The target was large ribosomal subunit protein bL17, from bacteria.

Target sequence: MRHRKNVLKLGRTPSHRRALLANLAAALIIYKKIKTTTVKAKALRSFIERLITKARRGDLHSRKIILKYIPRKDVVRELVDEIAPKYADRPGGYTRITKIGQRRSDAADMALIELVGFEGVYKKRKEKSEKDRKKRKEKKEKEMKEAEKHAEETQLSEVEKSEKEKKE

Starting minibinder: HYDPELVEEAREVFEKAGLLDEFDRLMERGLTEEEFDVIYALRMFLAFVEDEGISLEEFRRIVLEIVEAINQ

Predicted starting complex, target first:
């Protein structure tokens, strides 16, 4: 009894929205710090710190639970095997949020969220690759803003179609 | 204006947290798309409660923190 009227909505609602925190968490695990809005950073903090606490246990059950929330084996392996052991003597507070002002385009409150204790380990690698990443970052920010506008327009159009179908 | 199904799902999160009055105030105030996406993502913490990963009191505190951040 699956209805084809909802095919255009498939993958938008549960997996799209569930992926927000998983994607932010994966980025934080890989890069050790990310910029995002303050609201997203606070939600991410609550999310990732619970997963780090589970990762500190290091057993198979904890790994399976973490995979449920971040379905990327490479990311979960790094969290459990490389990141969480560094926090063996720390009962919490694995992240730090620093407010970095407002984004000029929409005045959103922006923040830097980072994994505590990983800044010094990666500083030399960051300096060497920073020139290349700066060029990529500028290009990607421009492309991301354009993609976000296009995605918002597409998402609004899909919502309007869904509302129209429900009224019919 | 948001899909009524998504709004209902977000409302259930706030109902579980005992914060329906806060949800009603947020919806009356109006949320940006980014703000709505974050409150919708709080559904992930219901899974933590169901998996016995956090208490309902801790879940409520997480929801309140996000509400406060939105209202700043």
């Amino acid at each position: 009894m699956r209805h084809r009227k909802n095919v255009l909505k498939l993958g938008r609602t549960p997996s799209h929205r569930r992926a927000l925190l998983a994607n932010l968490a994966a980025a934080l695990i890989i890069y050790k710090k990310i910029k995002t809005t303050t609201v997203k950073a606070k939600a991410l903090r609550s999310f990732i710190e619970r997963l780090i606490t589970k990762a500190r246990r290091g057993d198979l059950h904890s790994r399976k639970i973490i995979l449920k929330y971040i379905p990327r084996k490479d990311v979960v392996r790094e969290l459990v095997d490389e990141i969480a052991p560094k926090y063996a003597d720390r009962p919490g507070g694995y992240t730090r949020i620093t407010k970095i002002g407002q984004r000029r385009s929409d005045a959103a409150d922006m923040a830097l969220i980072e994994l505590v204790g990983f800044e010094g380990v990666y500083k030399k690698r960051k300096e060497k690759s920073e020139k290349d990443r700066k060029k990529r970052k500028e290009k990607k920010e421009k492309e991301m803003k354009e993609a976000e506008k296009h995605a918002e327009e597409t998402q609004l159009s899909e919502v309007e179609k869904s509302e129209k179908e429900k009224k019919e | 204006h948001y899909d009524p199904e998504l709004v209902e799902e977000a409302r259930e999160v706030f109902e579980k947290a005992g914060l329906l009055d806060e949800f009603d105030r947020l919806m009356e105030r109006g949320l940006t798309e980014e703000e709505f996406d974050v409150i919708y993502a709080l559904r992930m913490f219901l899974a933590f409660v169901e998996d016995e990963g956090i208490s309902l009191e801790e879940f409520r505190r997480i929801v309140l923190e996000i509400v406060e951040a939105i209202n700043q």

All structures and binding outcomes here were predicted by computation, and none was measured in an experiment.

## Mutant 1: Y2F and A69V

The first parent, meaning the best design so far, was the starting minibinder. Y2F changed a loop residue with no steady target contact, and A69V changed a helix 4 alanine resting against target V39. Predicted binding was much weaker, and the pair was dropped. V69 reached target T38 and K42 as well as V39, while F2 found no lasting partner. This mutant could not separate the two effects.

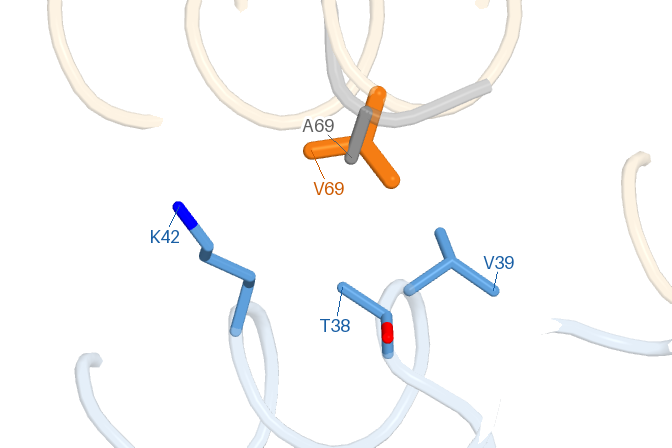
A69V beside target T38, V39 and K42, with the old side chain gray, the new one orange and target residues blue. Each close-up shows one of several predicted models, with close polar atoms joined by dashes; the discussion ignores those that don't recur across predictions.

## Mutant 2: A69V

A69V alone enlarged the alanine facing target V39. The modelled interaction got weaker, so the parent stayed. Valine again touched target T38, V39 and K42, while binder E34 gained contact with target T37 and binder D37 a salt bridge to target R12. These gains did not explain the loss. The steeper fall of mutant 1 suggested that Y2F had added a cost there.

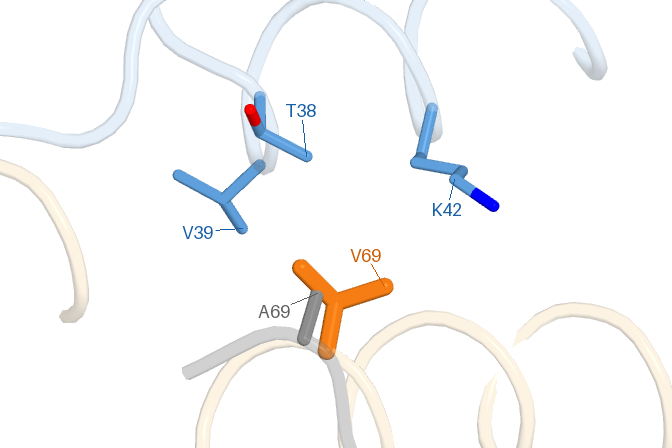
A69V with target T38, V39 and K42.

## Mutant 3: F45H

F45H replaced a helix 3 phenylalanine nestled against target L21, S46 and F47. The mutant was predicted to bind worse and was set aside. The binder shifted, and histidine touched target S46 and F47 and hydrogen-bonded to the backbone of A43 and F47, but lost L21. Those polar bonds probably did not make up for the lost hydrophobic contact.

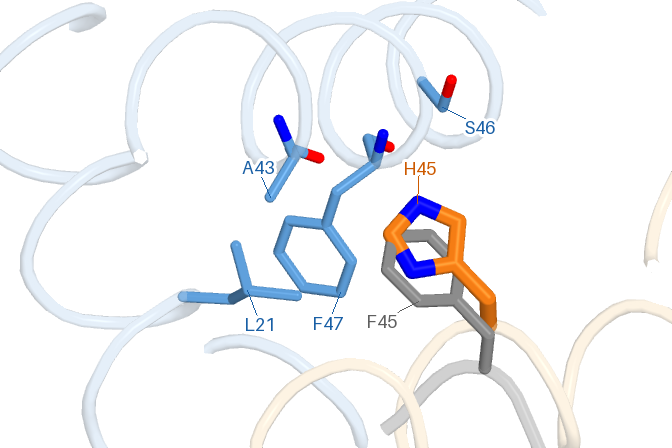
F45H among target L21, A43, S46 and F47.

## Mutant 4: I62W

In helix 4, I62W put tryptophan where isoleucine had leaned on target S46. This was expected to hurt binding greatly, and isoleucine stayed. The model could no longer place the binder reliably, perhaps because the large ring did not fit so close to the target helix.

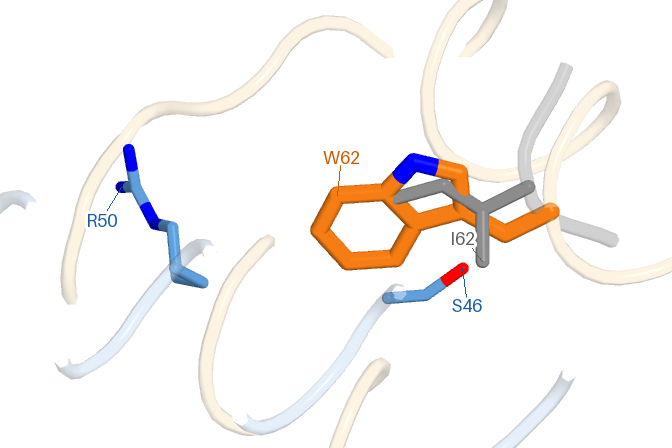
I62W near target S46 and R50.

## Mutant 5: R43A

R43A removed a helix 3 arginine lying close to another positive charge, target R18. Predicted binding became far weaker, and the parent was retained. No dependable binding arrangement emerged. Relieving charge repulsion would ordinarily help, so the contacts left this result unexplained.

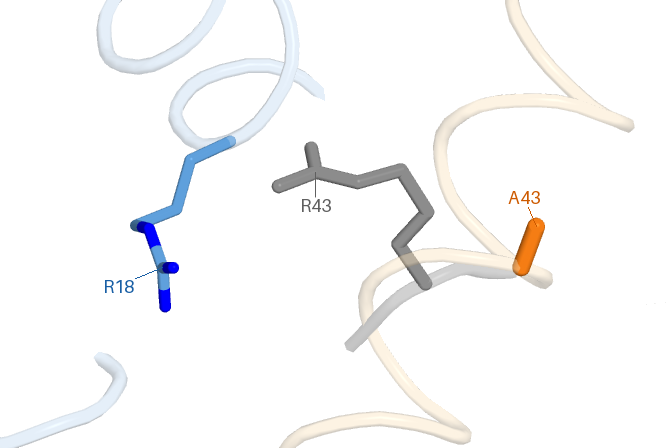
R43A near target R18, with the mutant laid onto the parent's pose.

## Mutant 6: E34D

E34D shortened a helix 3 glutamate that lay against target K40, formed salt bridges with K40 and R103, and sat near the target's negative D106. By the model, the mutant was less likely to bind, so glutamate remained. Aspartate kept all the same partners. The contacts gave no clear cause, though a shorter side chain may have made the bridges with poorer geometry.

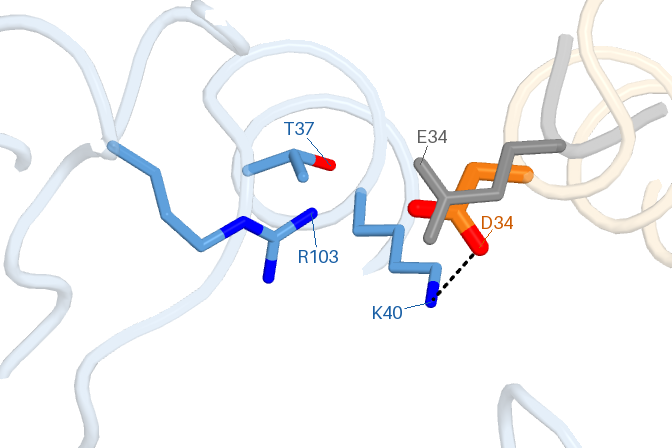
E34D with target T37, K40 and R103.

## Mutant 7: F45I

F45I exchanged the helix 3 ring touching target L21, S46 and F47 for a branched aliphatic side chain. The modelled interaction got stronger, and this mutant became the parent. The binder settled into a shifted position, with isoleucine against target L21 and F47 but no longer S46. A compact hydrophobic residue probably fitted these two nonpolar partners better.

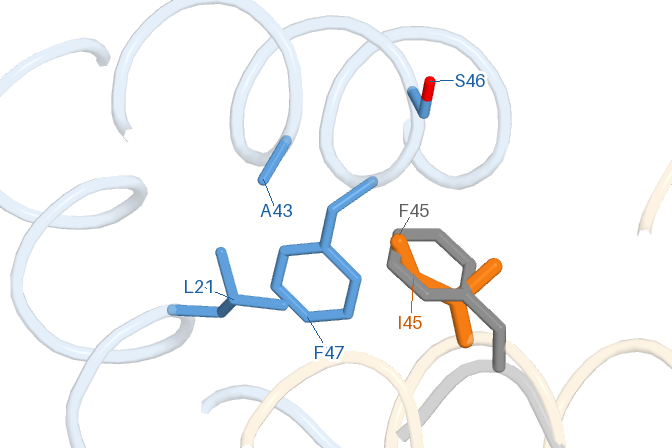
F45I among target L21, A43, S46 and F47.

## Mutant 8: I45M

I45M replaced the new isoleucine, seated against target L21 and F47, with a longer, unbranched residue. The mutant was predicted to bind much worse, and I45 stayed. Methionine touched target S46 and F47, and binder M44 gained contact with target R18. Like histidine, methionine lost target L21, suggesting that position 45 needed a shape that engaged both L21 and F47.

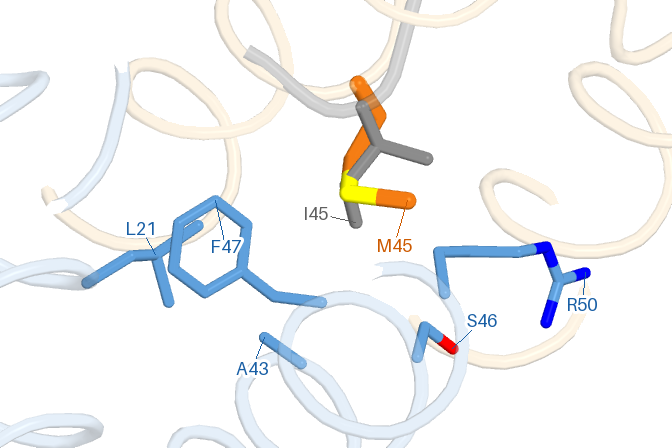
I45M with target L21, A43, S46, F47 and R50.

## Mutant 9: A41K

A41K introduced lysine at a helix 3 alanine that had been tucked against target L20 and L21 in the starting design. By the model, binding was far less likely, and the substitution was discarded. The binder's placement became uncertain. A long, charged side chain probably suited neither the space nor its hydrophobic lining.

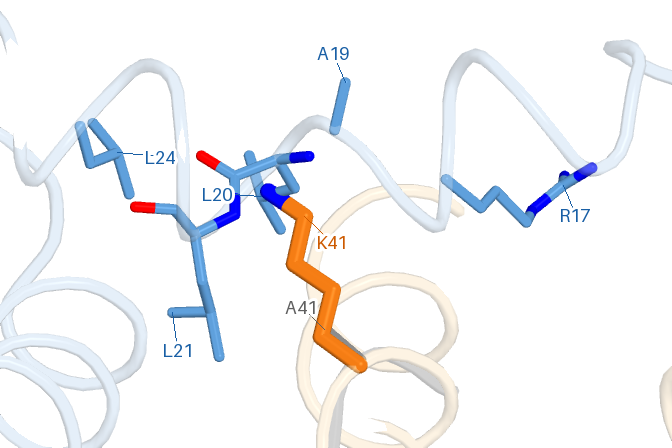
A41K near target R17, L20, L21 and L24, with the mutant laid onto the parent's pose.

## Mutant 10: A41F

A41F put a hydrophobic ring in place of the same alanine beside target L21. Predicted binding was again much weaker, leaving the parent unchanged, and the model found no convincing complex. Since a charged and a nonpolar replacement both fared badly, size was the likeliest shared problem.

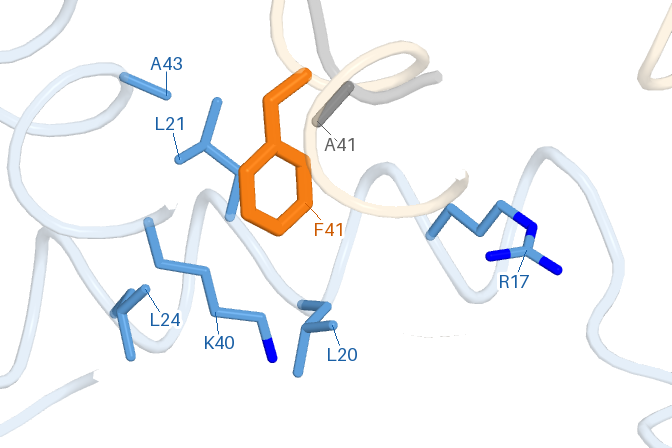
A41F among target R17, L20, L21, L24, K40 and A43.

## Mutant 11: L6E

In helix 1, L6E replaced a leucine that only grazed target P14 and R17. The mutant was predicted to bind better and became the parent, carrying F45I with it. Glutamate formed a salt bridge with target R17, and binder R43 came to rest against target R18. The gain plausibly came from turning a marginal nonpolar contact into a pairing of opposite charges.

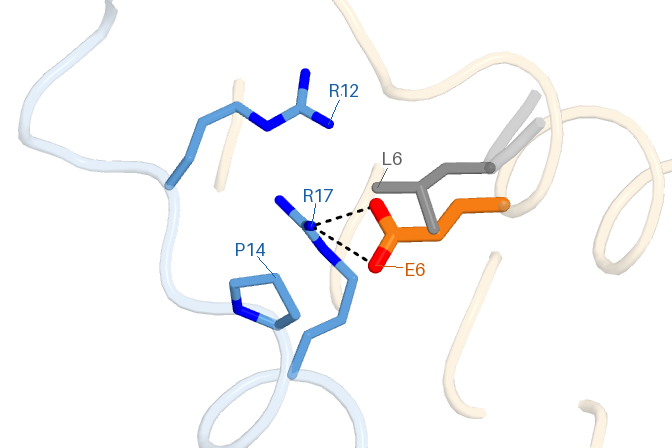
L6E beside target R12, P14 and R17.

## Mutant 12: D51P

D51P replaced a helix 3 aspartate that made a salt bridge to target K68 and a hydrogen bond to target Y69. The modelled interaction weakened, and aspartate was kept. Proline had no stable target contact, and binder R43 and E52 lost their contacts with target R18 and I65, respectively. Removing the polar bonds was the likely cost, and proline, which lacks a backbone amide hydrogen, may also have disturbed the helix.

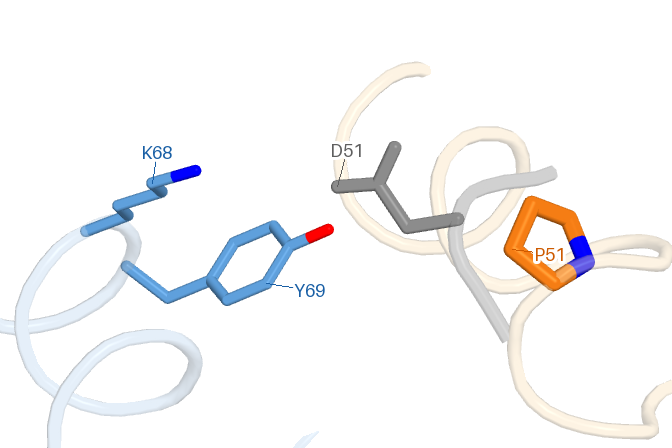
D51P with target K68 and Y69.

## Mutant 13: H1E

H1E changed the binder's first residue, a loop histidine without a lasting target partner. Predicted binding was about the same, and the parent stayed. Glutamate merely brushed target N6, and binder R43 no longer rested on target R18. The terminus was probably too loosely engaged to matter much.

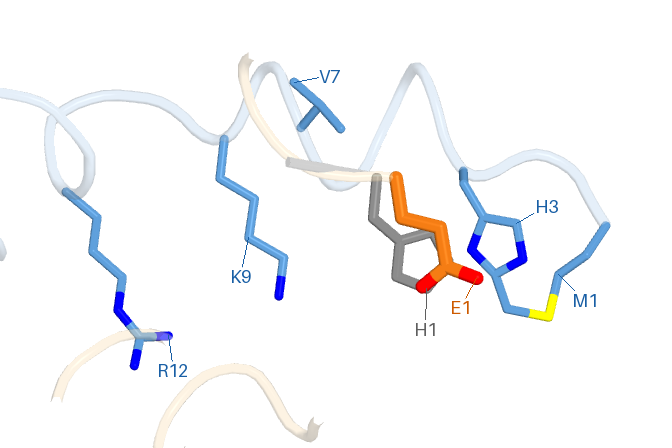
H1E with target M1, H3, V7, K9 and R12.

## Mutant 14: P4Q

P4Q replaced a helix 1 proline that made no consistent contact with the target. The modelled interaction was essentially unchanged, and the substitution was not carried forward. Glutamine found no steady partner either, although binder H1 gained a backbone hydrogen bond to target R17. Position 4 appeared to lie outside the working interface.

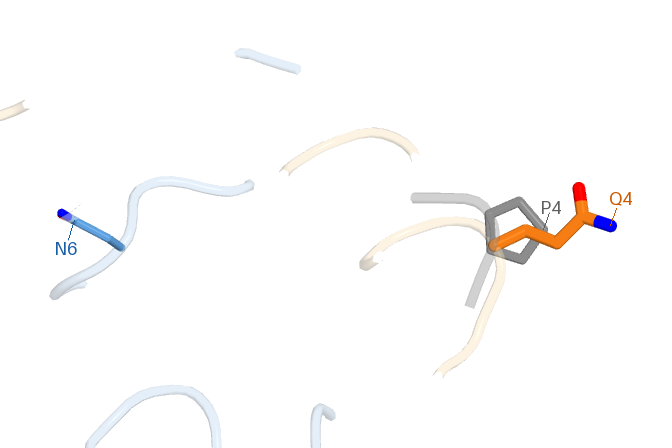
P4Q with target N6.

## Mutant 15: V49M and A69V

V49M lengthened a helix 3 valine with no regular target contact, while A69V replaced the helix 4 alanine on target V39. Together they were expected to help binding, and both entered the parent.

M49 reached target R50, and V69 touched target V39 and K42. Binder F48 gained target K54 and I65, and binder E65 formed a salt bridge with target K42. Meanwhile, binder R43, E52 and I54 lost contact with target R18, I65 and R50, respectively. Methionine may have suited the nonpolar stem of target R50. However, V49M was never tested alone and the parent had changed since mutant 2, so neither substitution could take the credit.

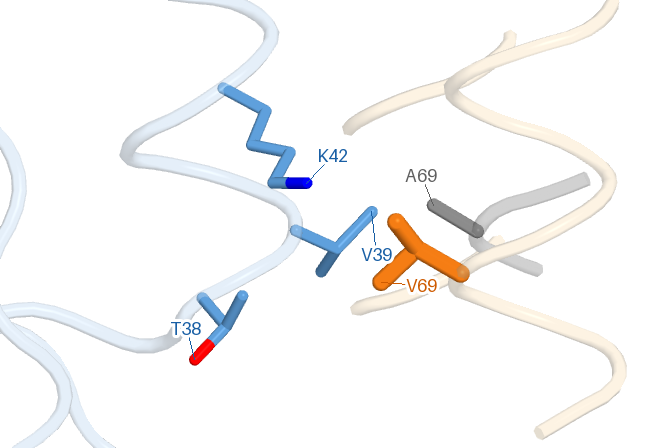
A69V, one of the paired substitutions, with target T38, V39 and K42.

## Mutant 16: M44F

M44F put a rigid ring where a helix 3 methionine had lain against target L21 and F47. The modelled interaction got much weaker, so methionine stayed. Phenylalanine lost both partners and touched target R18 instead. It probably could not bend into the hydrophobic patch as the flexible methionine had.

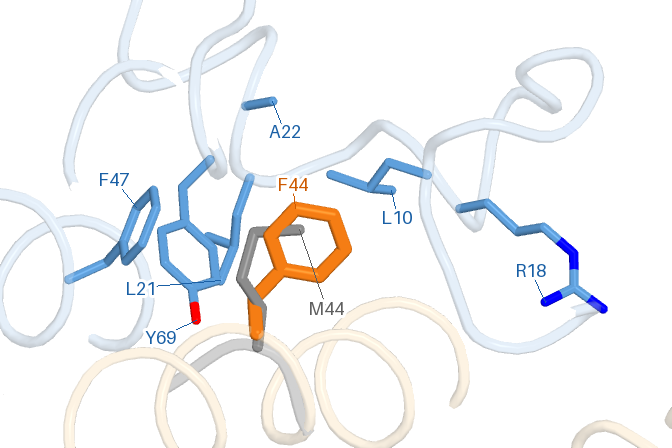
M44F among target R18, L21, A22, F47 and Y69.

## Mutant 17: I62Q

I62Q gave a polar side chain to the helix 4 position resting on target S46. The mutant was predicted to bind far worse and was rejected. Glutamine hydrogen-bonded to target S46, but binder E65 lost both its close contact and its salt bridge with target K42. Together with I62W, this suggested that a medium-sized hydrophobic residue helped seat helix 4, even opposite a polar serine.

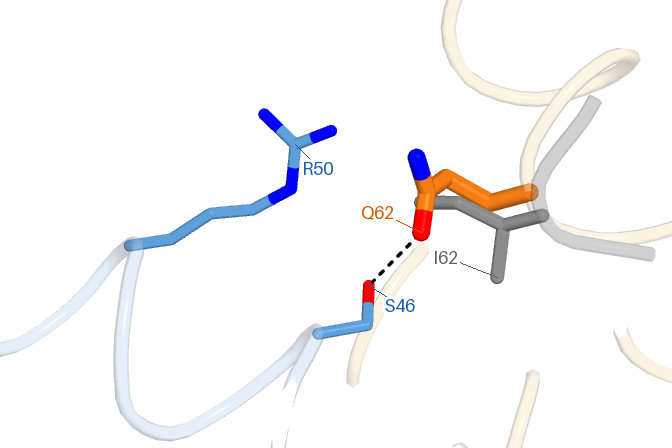
I62Q near target S46 and R50.

## What the predictions favored

The best design was mutant 15, which carried L6E, F45I, V49M and A69V. It was predicted to bind far better than the starting minibinder, and its interface was modelled with confidence.

Final sequence: HYDPEEVEEAREVFEKAGLLDEFDRLMERGLTEEEFDVIYALRMILAFMEDEGISLEEFRRIVLEIVEVINQ

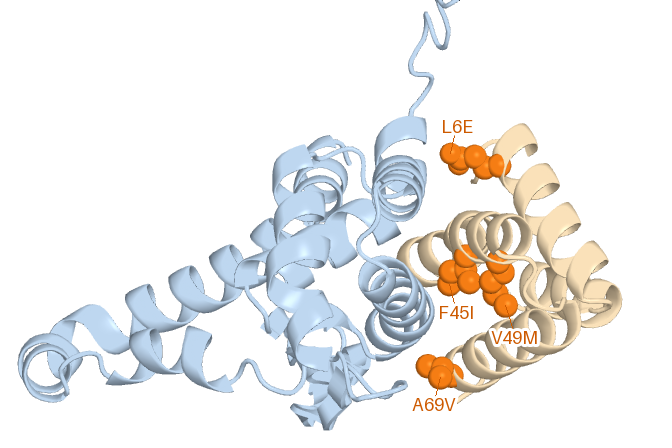
The whole final complex, with the target pale blue, the binder pale orange and side chains that differ from the start as orange spheres.

The predictions favored a closely fitted hydrophobic face on binder helix 3, centred on target L21 and F47: a small alanine at 41, a flexible methionine at 44 and a compact, branched isoleucine at 45. The aromatic binder F48 extended that face toward target L51, I65 and Y69. On helix 4, they favored isoleucine at 62 against target S46. Binder M49 and V69 were supported only as a pair.

Around this core, they favored acidic side chains facing the target's basic ones. Binder E6 and D37 paired with target R17, binder E34 with target R103, and binder D51 with target K68, while also hydrogen-bonding to target Y69. Binder E52, E58 and E65 made further salt bridges, though these positions were never varied.

The predictions argued against bulk at binder position 41, a rigid ring at 44, side chains at 45 that let go of target L21, and a very large or polar residue at 62. They also disfavored shortening binder E34, trimming R43 to alanine or placing proline at 51. At positions 45 and 62, they preferred a well-fitting hydrophobic side chain to one offering new hydrogen bonds.